# Side-chain swaps in an antibody Fv against a UPF0033 domain protein

The starting design was an antibody Fv modelled against a UPF0033 domain-containing protein from Gammaproteobacteria.

Target: MSRTVVDTRFLLCPTPVLRLQERVNELVPGALIEVICTDPGCLYDIPAWCKLQGHQILDIRTQEHTHIILLEVGPQ

Starting Fv: VH: QVQLVESGPEMRKPGESLKISCKTSGYSFDDYYLAWVRQLPGKGLQWMGIIYPGYSEARYHPSVQGHVTMSTDSSLTTAYLQWSSLKASDTGIYYCARSSFSLFSKKPDVSWGQGTLVTVSS VL: DIQLTQSPDSLAVSLGERATINCKSSQSLLFEPVNINILAWYQHKSGQPPKLLFFWASNRASGVSDRFSGSGSGTDFTLTIDNLQAEDVALYYCQHLWDEPYNFGQGTKLEIK

Predicted complex (target, then binder):
Amino acid sequence: MSRTVVDTRFLLCPTPVLRLQERVNELVPGALIEVICTDPGCLYDIPAWCKLQGHQILDIRTQEHTHIILLEVGPQ
Amino acid sequence: QVQLVESGPEMRKPGESLKISCKTSGYSFDDYYLAWVRQLPGKGLQWMGIIYPGYSEARYHPSVQGHVTMSTDSSLTTAYLQWSSLKASDTGIYYCARSSFSLFSKKPDVSWGQGTLVTVSS
Amino acid sequence: DIQLTQSPDSLAVSLGERATINCKSSQSLLFEPVNINILAWYQHKSGQPPKLLFFWASNRASGVSDRFSGSGSGTDFTLTIDNLQAEDVALYYCQHLWDEPYNFGQGTKLEIK
């Protein structure tokens, strides 16, 4: 299954979540999304948003000042 | 603990160059955006733009795009705001700010410099 | 670009009375999926940096008196100061954080009548 990349580098919170929501609206449950962000607020906001929307965080890693969050789109 | 200390007041004539600074401490400089906000005489606060240190990625309000340059020096944990040619209308107070707003957090972390007065007159 | 219009531009209010400051956005600031308004309020006193009063319209920042309250949603927001004190004399600004440029309102000057 190919991964969708949502590049939100250099965007200030809450914009990364707004962009992620827009992309998720175009995807089906089970789709994998790799979110790339630099604002550390994303490390709190994206997992919290996933919990509220029913998406699952699969992995979070940091390369220097870039954060990469892998998630799976949940049902509905 | 987070501190932003700006350079002192400046007096200049129109057409002159100027570079002001914002020395930071108490946080990981390269991990957070730094904003510049100004207050011009008789006008309110104006967001001028943001810069992400370490990548030299700056974004400007359209009203100052092409007129000012934002930069950083990560080894000095310092941000800069620079004009190559000042105008009298640049007279005002310039603040640097480090903000960490989170959509779901109840504790935003907002720290401001003390402001740099820039006076541009003949 | 999103524009914020405050009203009034200035007001004078007697000590102990209520001050009301309005902020209107040119487009909705409500992020509907999580029901959060992307708006902040600041107090700015001469000789000091701006002070955050409210974030997301109604969440009080640390160290802000409970005499202050923030309300509203979508395009219309209100900052209310009850039991006005002399120390409340300042300029007040709303700011959105929806998308660049992150404009402030034009400001409202509050004075003691």
């Amino acid at each position: 299954m190919s991964r969708t990349v949502v590049d939100t580098r250099f965007l200030l919170c809450p914009t990364p979540v707004l962009r992620l929501q827009e992309r998720v609206n175009e995807l089906v449950p089970g789709a994998l999304i790799e979110v790339i962000c630099t604002d550390p607020g994303c490390l709190y906001d994206i997992p919290a948003w996933c919990k509220l929307q029913g998406h699952q965080i699969l992995d979070i890693r940091t390369q220097e000042h870039t954060h990469i969050i892998l998630l799976e789109v949940g049902p509905q | 603990q987070v501190q932003l200390v700006e350079s002192g007041p400046e007096m200049r004539k129109p057409g002159e160059s100027l570079k002001i600074s914002c020395k930071t401490s108490g946080y990981s400089f390269d991990d957070y955006y730094l904003a510049w906000v100004r207050q011009l005489p008789g006008k309110g606060l104006q967001w001028m733009g943001i810069i992400y240190p370490g990548y030299s990625e700056a974004r400007y309000h359209p009203s100052v795009q092409g007129h000012v340059t934002m930069s950083t020096d990560s080894s000095l944990t310092t941000a800069y705001l620079q004009w190559s040619s000042l105008k009298a209308s640049d007279t005002g107070i310039y603040y640097c700010a480090r903000s960490s707003f989170s959509l779901f957090s109840k504790k935003p972390d907002v720290s401001w410099g003390q402001g740099t007065l820039v006076t541009v007159s003949s | 670009d999103i524009q914020l219009t405050q009203s009034p531009d200035s007001l004078a209010v007697s000590l102990g009375e209520r001050a009301t400051i309005n902020c209107k956005s040119s487009q909705s600031l409500l992020f509907e999926p999580v029901n959060i308004n992307i708006l902040a309020w600041y107090q700015h006193k001469s000789g000091q940096p701006p002070k955050l009063l409210f974030f997301w319209a109604s969440n009080r920042a640390s160290g802000v008196s409970d005499r202050f309250s923030g309300s509203g949603s979508g395009t219309d927001f209100t900052l209310t100061i009850d039991n006005l004190q002399a120390e409340d004399v300042a300029l007040y600004y709303c700011q959105h954080l929806w998308d660049e440029p992150y404009n402030f309102g034009q400001g409202t000057k509050l004075e003691i009548k």

Heavy- and light-chain residues carry the prefixes H: and L:, and target residues carry none. Numbering is sequential along each chain rather than following an antibody scheme. All structures and binding effects here were computed, not measured.

CDR-H1 and CDR-H2 gathered around the target's Phe10 loop, with H:Tyr33 against Phe10, Leu11, Leu12 and Asp39, and H:Tyr52 against Phe10 and Thr38. CDR-H3 laid H:Phe104 along the helix from Tyr44 to Leu52 and hydrogen-bonded to Asp45. The light chain covered the helix from Pro14 to Gln21. Each candidate was built on, and compared with, the best design so far, the incumbent.

## H:Y33W, H:S102D, H:F104M and L:F31I

Together, H:Y33W, H:S102D, H:F104M and L:F31I were expected to weaken the complex greatly. No reliable pose emerged, so the new contacts were unknown. The candidate had altered three aromatic contact residues and put a carboxylate where H:Ser102 had bonded to Asp45. Any of these could have contributed.

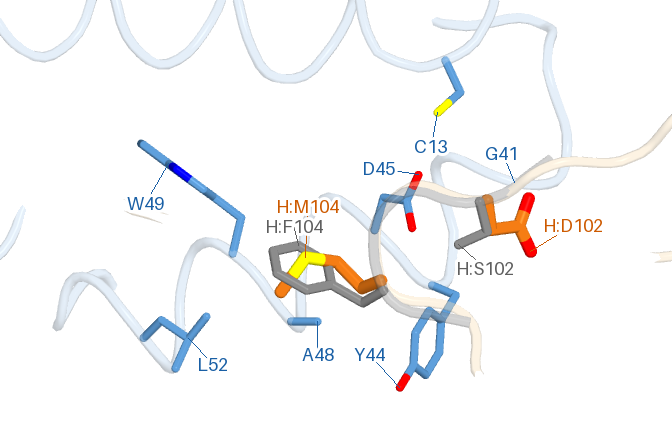
H:F104M and H:S102D near Asp45 and Trp49, with old side chains gray, new ones orange and target residues blue. In every panel, a dashed line is a polar contact in that particular model; the text goes by what most predictions agree on, which may be fewer bonds.

## H:F104G and L:F31W

The candidate with H:F104G and L:F31W was a worse predicted binder than the incumbent. Again the placement was uncertain. Glycine removed the ring that had lain against Tyr44, Asp45, Ala48, Trp49 and Leu52, a plausible cost, although the larger light-chain ring could also have mattered.

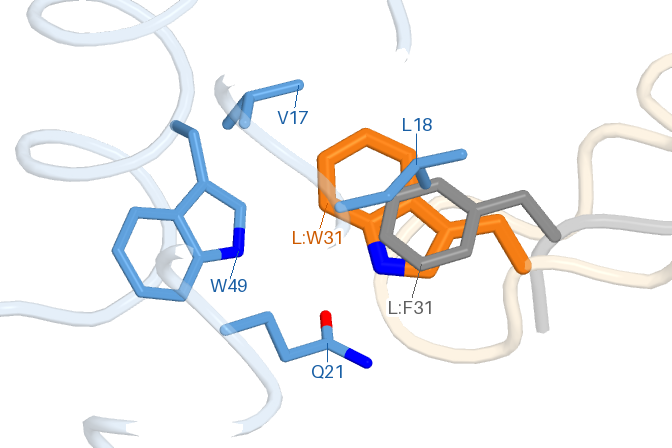
L:F31W with Val17, Leu18, Gln21 and Trp49.

## H:F104H and L:I38T

Combining H:F104H with L:I38T gave a large loss in predicted affinity. The model offered no trustworthy arrangement. Both swaps put more polar side chains at largely nonpolar sites, histidine by Ala48, Trp49 and Leu52, and threonine by Pro14, which may have made burial less rewarding.

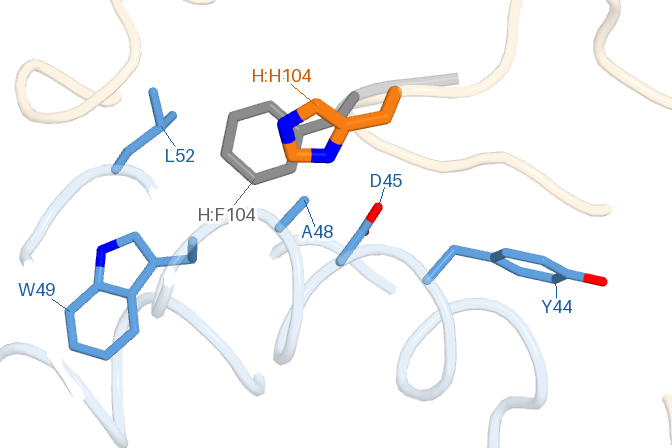
H:F104H beside Tyr44, Asp45, Ala48, Trp49 and Leu52.

## H:Y55K and L:F31W

With H:Y55K and L:F31W, the computed strength of binding shrank. H:Lys55 still touched Phe10 but lacked the tyrosine's hydrogen bond to Thr66. L:Trp31 kept the old contacts and added Trp49, while L:Trp98 lost its backbone bond to Thr15. Since L:Trp31 allowed a defined pose here, H:F104G was the likelier reason for the earlier uncertain one.

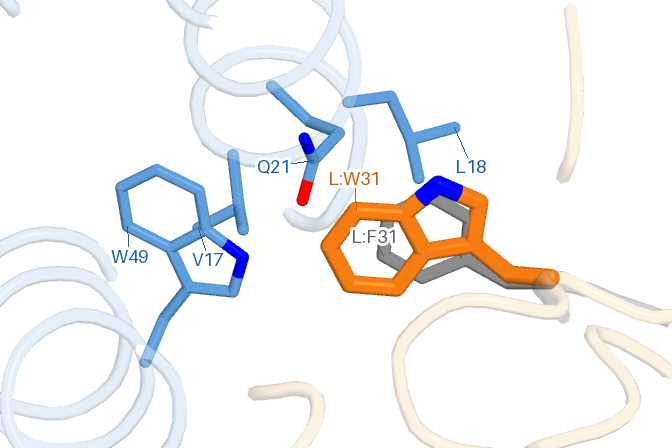
L:F31W among Val17, Leu18, Gln21 and Trp49.

## H:D30H, H:Y32W, H:E57M and L:P33T

The Fv with H:D30H, H:Y32W, H:E57M and L:P33T was predicted to bind about as avidly as the incumbent. The heavy-chain replacements kept their predecessors' partners. L:Thr33, offering a hydroxyl that proline lacks, bonded to Gln21 and Trp49, and its backbone bonded to Gln53. H:Arg59 meanwhile lost its bond to the Phe10 backbone. The extra polar contacts brought no net benefit, and the starting design stayed.

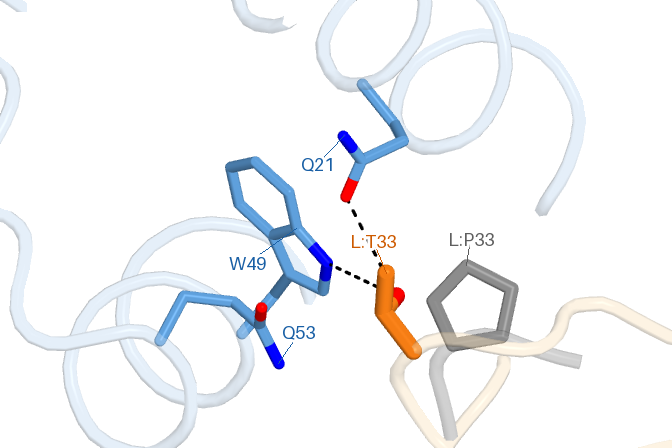
L:P33T with Gln21, Trp49 and Gln53.

## H:Y52F

Computationally, the Fv carrying H:Y52F bound more favorably than the incumbent. The ring still met Phe10 and Thr38 and now reached His65. Nearby, H:Tyr55 gained contact with Thr38 and His65, including a bond to the His65 backbone. The old hydroxyl had made no hydrogen bond to the target, so removing it probably let both rings settle closer. This became the incumbent.

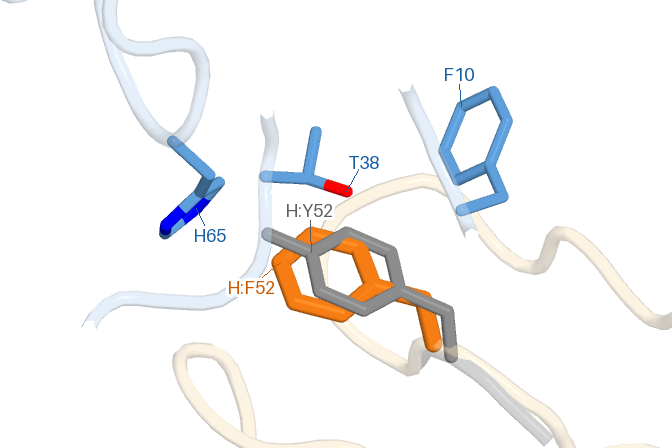
H:Y52F with Phe10, Thr38 and His65.

## H:F101R and H:S105R

The pair H:F101R and H:S105R was expected to strengthen the complex. The old residues had only grazed Cys13 and Tyr44, respectively. H:Arg101 now lay against Leu12 and Cys13, and H:Arg105 against Tyr44, while H:Ser100 gained a bond to the Gly41 backbone. Arginine's reach probably helped, and its charge may have suited a surface bearing Asp39 and Asp45, though no salt bridge appeared. Both were carried forward, their separate contributions unknown.

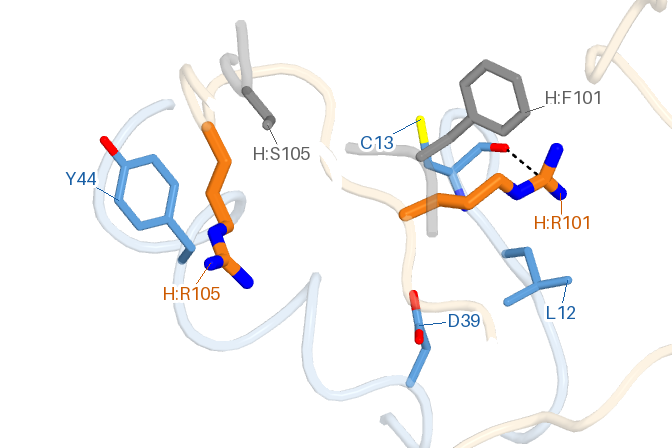
H:F101R and H:S105R near Leu12, Cys13, Asp39 and Tyr44.

## H:Y33F

The H:Y33F candidate was about as good a predicted binder as the incumbent. It gave up hydrogen bonds to Thr38 and the Phe10 backbone, kept the ring against Phe10, Leu12 and Asp39, and added Leu11. Those bonds may only have repaid the cost of stripping water from the hydroxyl. The swap was not kept.

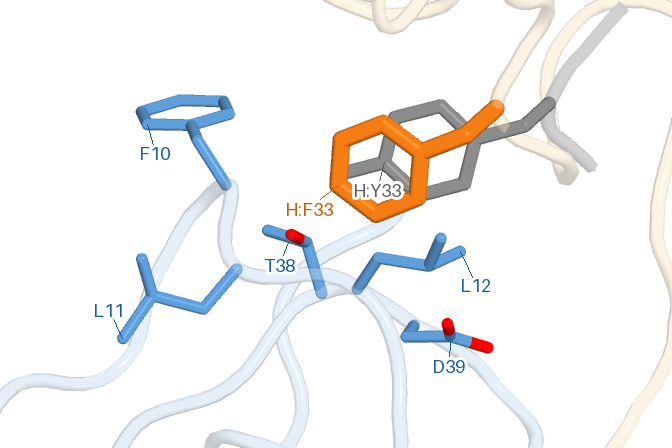
H:Y33F with Phe10, Leu11, Leu12, Thr38 and Asp39.

## H:F52K and L:F31I

H:F52K with L:F31I brought a loss in predicted affinity. H:Lys52 retained only Thr38, leaving Phe10 and His65, and H:Tyr55 also let go of His65. L:Ile31 kept Pro14 and Leu18 but missed Val17. Each site had traded a broad ring for a narrower side chain, and the reduced coverage plausibly explained the result.

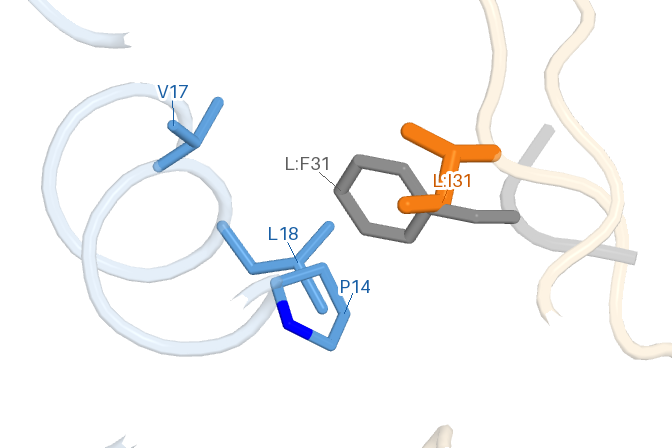
L:F31I with Pro14, Val17 and Leu18.

## L:I38F

For the L:I38F candidate, modelled binding strength fell sharply. The phenylalanine touched Pro14, as isoleucine had. Around it, L:Phe31 exchanged Pro14 for Gln21, L:Trp98 gained Thr15 and Leu18, H:Arg101 lost Leu12 and H:Ser100 lost its Gly41 bond. The ring may have disturbed its neighbors in this setting, but the contacts did not explain so large a drop.

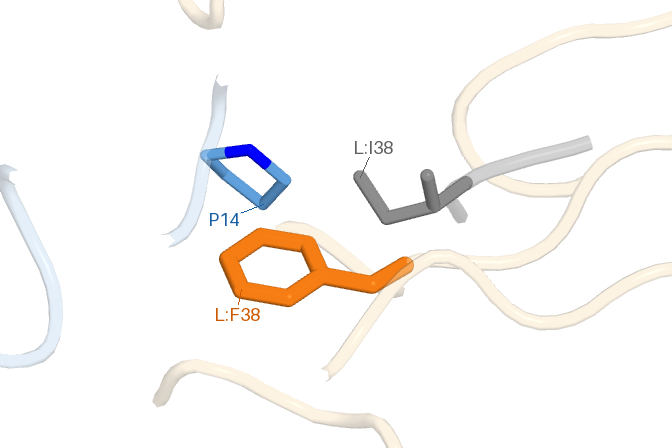
L:I38F beside Pro14.

## H:D30E, H:Y55T, H:L103M and L:I38V

With H:D30E, H:Y55T, H:L103M and L:I38V, the Fv was predicted to bind far less avidly than the incumbent. H:Glu30 and L:Val38 kept their partners, and H:Met103 kept all but Cys13. The most visible change was at H:Thr55, which held only Phe10 and gave up Thr38, His65 and Thr66. Threonine was probably too short to span them, though its share of the loss was not isolated.

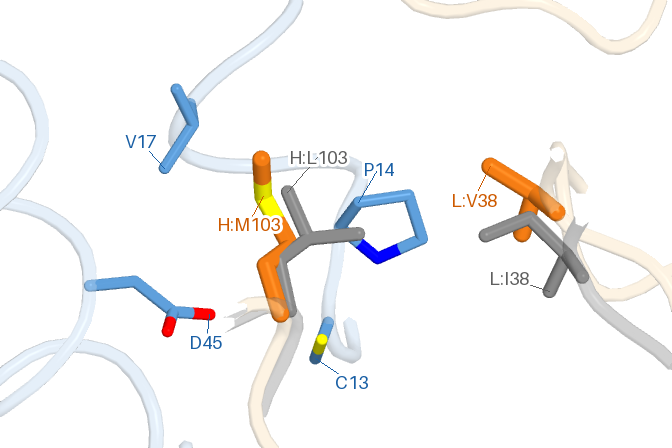
H:L103M and L:I38V with Cys13, Pro14, Val17 and Asp45.

## H:D31N, H:E57G, H:S102T and L:I38L

In the calculations, the candidate with H:D31N, H:E57G, H:S102T and L:I38L compared very unfavorably with the incumbent. H:Asn31 still bonded to His65, and L:Leu38 added Leu18. However, H:Gly57 scarcely reached Phe10, H:Tyr55 lost His65, and H:Thr102 pressed against Gly41 and Asp45 without serine's hydrogen bond. Its extra methyl may have turned the hydroxyl away.

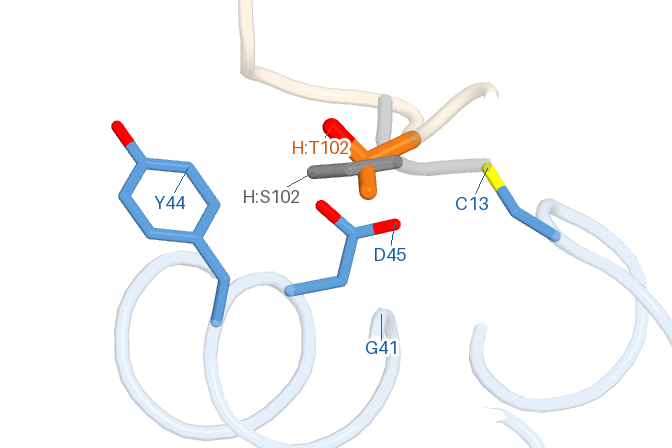
H:S102T near Cys13, Gly41, Tyr44 and Asp45.

## H:D31N and H:F52I

H:D31N and H:F52I together were expected to weaken the complex severely. H:Ile52 kept Phe10 and Thr38 but not His65, and H:Tyr55 lost its bond to the His65 backbone. As with lysine, this suggested that a flat ring fitted position 52 better. Yet H:Asn31, despite keeping its His65 bond, had now featured in two large losses, so removing that charge could also have mattered.

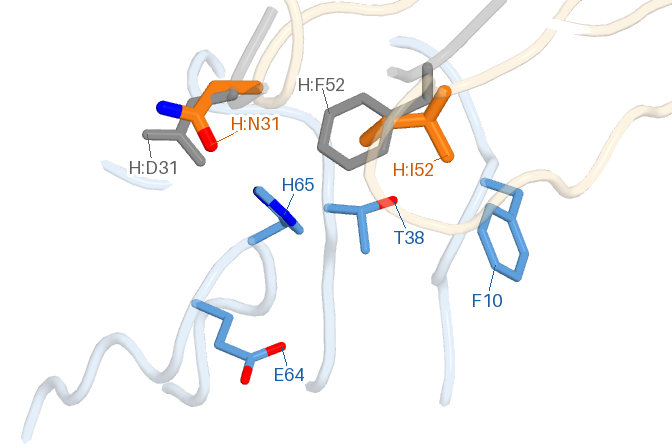
H:F52I and H:D31N with Phe10, Thr38, Glu64 and His65.

## H:Y33S, H:Y55R, H:S102G and H:F104I

The candidate with H:Y33S, H:Y55R, H:S102G and H:F104I was a far worse predicted binder than the incumbent. It could not be placed with confidence. Rings were gone from both the Phe10 loop and the Trp49 helix, along with the hydroxyl that had bonded to Asp45, so no single cause could be assigned.

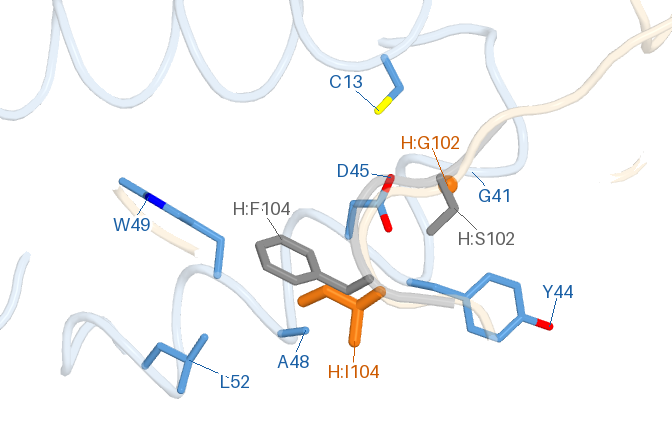
H:F104I and H:S102G near Gly41, Tyr44, Asp45, Trp49 and Leu52.

## H:Y33F and H:S99V

Pairing H:Y33F with H:S99V produced a gain in predicted affinity. H:Phe33 made the same contacts as when tried alone. H:Val99 met Leu12, where serine had made no steady target contact, and H:Trp47 also reached Leu12. Because H:Y33F alone had been neutral on the same incumbent, the gain pointed to valine, at least alongside H:Phe33, probably through better enclosure of the nonpolar leucine. Both swaps were carried forward.

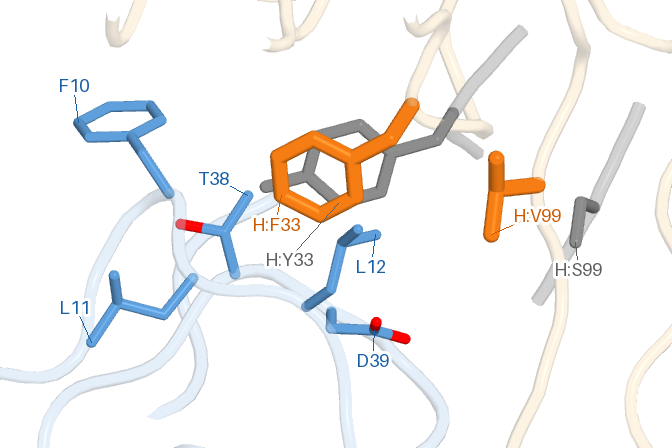
H:Y33F and H:S99V around Phe10, Leu11, Leu12, Thr38 and Asp39.

## H:S100V, H:P108I, L:I38F and L:W98R

With H:S100V, H:P108I, L:I38F and L:W98R, the computed strength of binding grew. Neither heavy-chain position held a steady target contact before or after, so any effect there was presumably indirect. L:Phe38 now covered Leu18 as well as Pro14. L:Arg98 only brushed the target, surrendering tryptophan's Leu18 contact and backbone bond to Thr15.

L:I38F alone had been strongly unfavorable, so its effect seemed to depend on context. Removing the tryptophan may have freed room by Leu18, but no candidate tested that separately. All four swaps entered the incumbent.

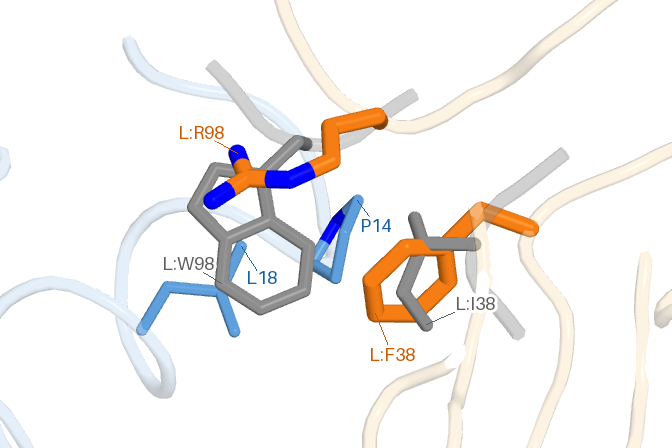
L:W98R and L:I38F with Pro14 and Leu18.

## H:E57M

The Fv with H:E57M was expected to bind about as avidly as the incumbent. Methionine rested against Phe10 as glutamate had, and nothing else shifted. The contact probably relied on the aliphatic stretch both share, with charge mattering little. Glutamate stayed.

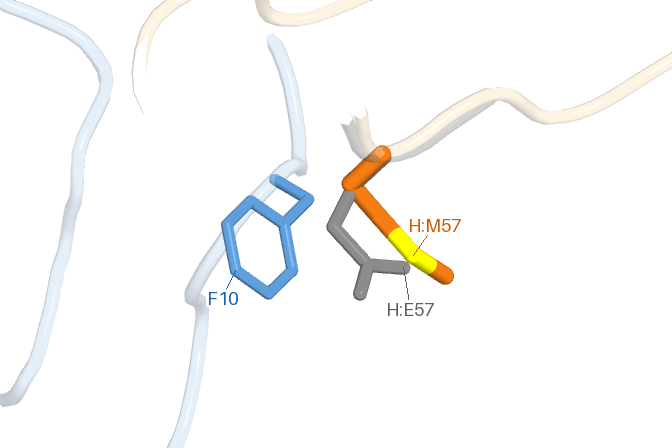
H:E57M beside Phe10.

## H:S102D and L:R98P

Computationally, the candidate carrying H:S102D and L:R98P bound less favorably than the incumbent. L:Pro98 restored a backbone bond to Thr15, but H:Asp102 replaced serine's hydrogen bond with a negative charge close to Asp45. Repulsion was the likeliest explanation, although the swaps were not separated. Neither was kept.

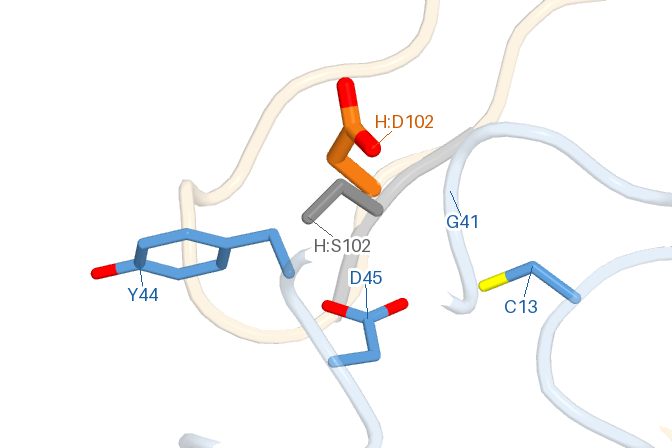
H:S102D near Cys13, Gly41, Tyr44 and Asp45.

## The final design and what the target wants

The best design carried H:Y33F, H:Y52F, H:S99V, H:S100V, H:F101R, H:S105R, H:P108I, L:I38F and L:W98R. It was predicted to bind far better than the start, with a confidently modelled interface.

Final Fv: VH: QVQLVESGPEMRKPGESLKISCKTSGYSFDDYFLAWVRQLPGKGLQWMGIIFPGYSEARYHPSVQGHVTMSTDSSLTTAYLQWSSLKASDTGIYYCARVVRSLFRKKIDVSWGQGTLVTVSS VL: DIQLTQSPDSLAVSLGERATINCKSSQSLLFEPVNINFLAWYQHKSGQPPKLLFFWASNRASGVSDRFSGSGSGTDFTLTIDNLQAEDVALYYCQHLRDEPYNFGQGTKLEIK

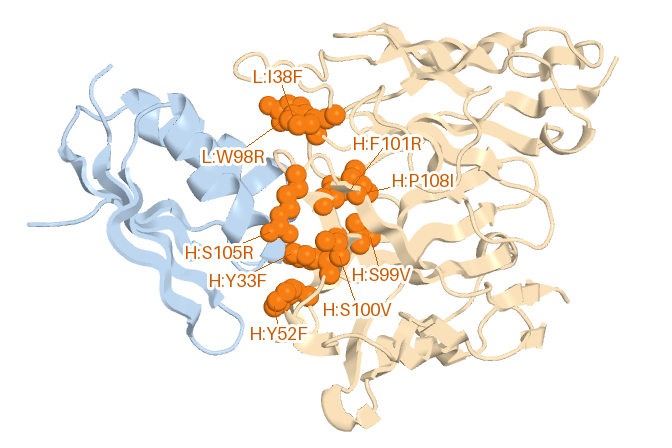
The whole final complex, with the target pale blue, the binder pale orange and side chains that differ from the start as orange spheres.

Around Phe10 and Leu12, the predictions favored aromatic and nonpolar side chains: phenylalanine at H:52, and valine at H:99 beside phenylalanine at H:33. They also favored keeping H:Tyr55, which combined ring contacts with bonds to His65 and Thr66. H:57 accepted either glutamate or methionine.

On the Asp45 helix, they favored a small hydrogen-bond donor, serine, at H:102 and phenylalanine at H:104, with H:Leu103 spanning across to Pro14 and Val17. Arginines at H:101 and H:105 helped as a pair. Over Pro14 and Leu18, the preferred light chain kept L:Phe31, while L:Phe38 appeared in an improved design only together with L:Arg98, H:Val100 and H:Ile108.

The predictions argued against a negative charge beside Asp45, non-aromatic residues at H:52 or H:55, and replacing H:Phe104, which always coincided with losing a reliable pose. Those warnings came from combined swaps and were correspondingly less certain. Extra hydrogen bonds did not guarantee a gain, and the favored designs generally fitted more closely around the target's nonpolar side chains while preserving the bonds to Asp45 and His65.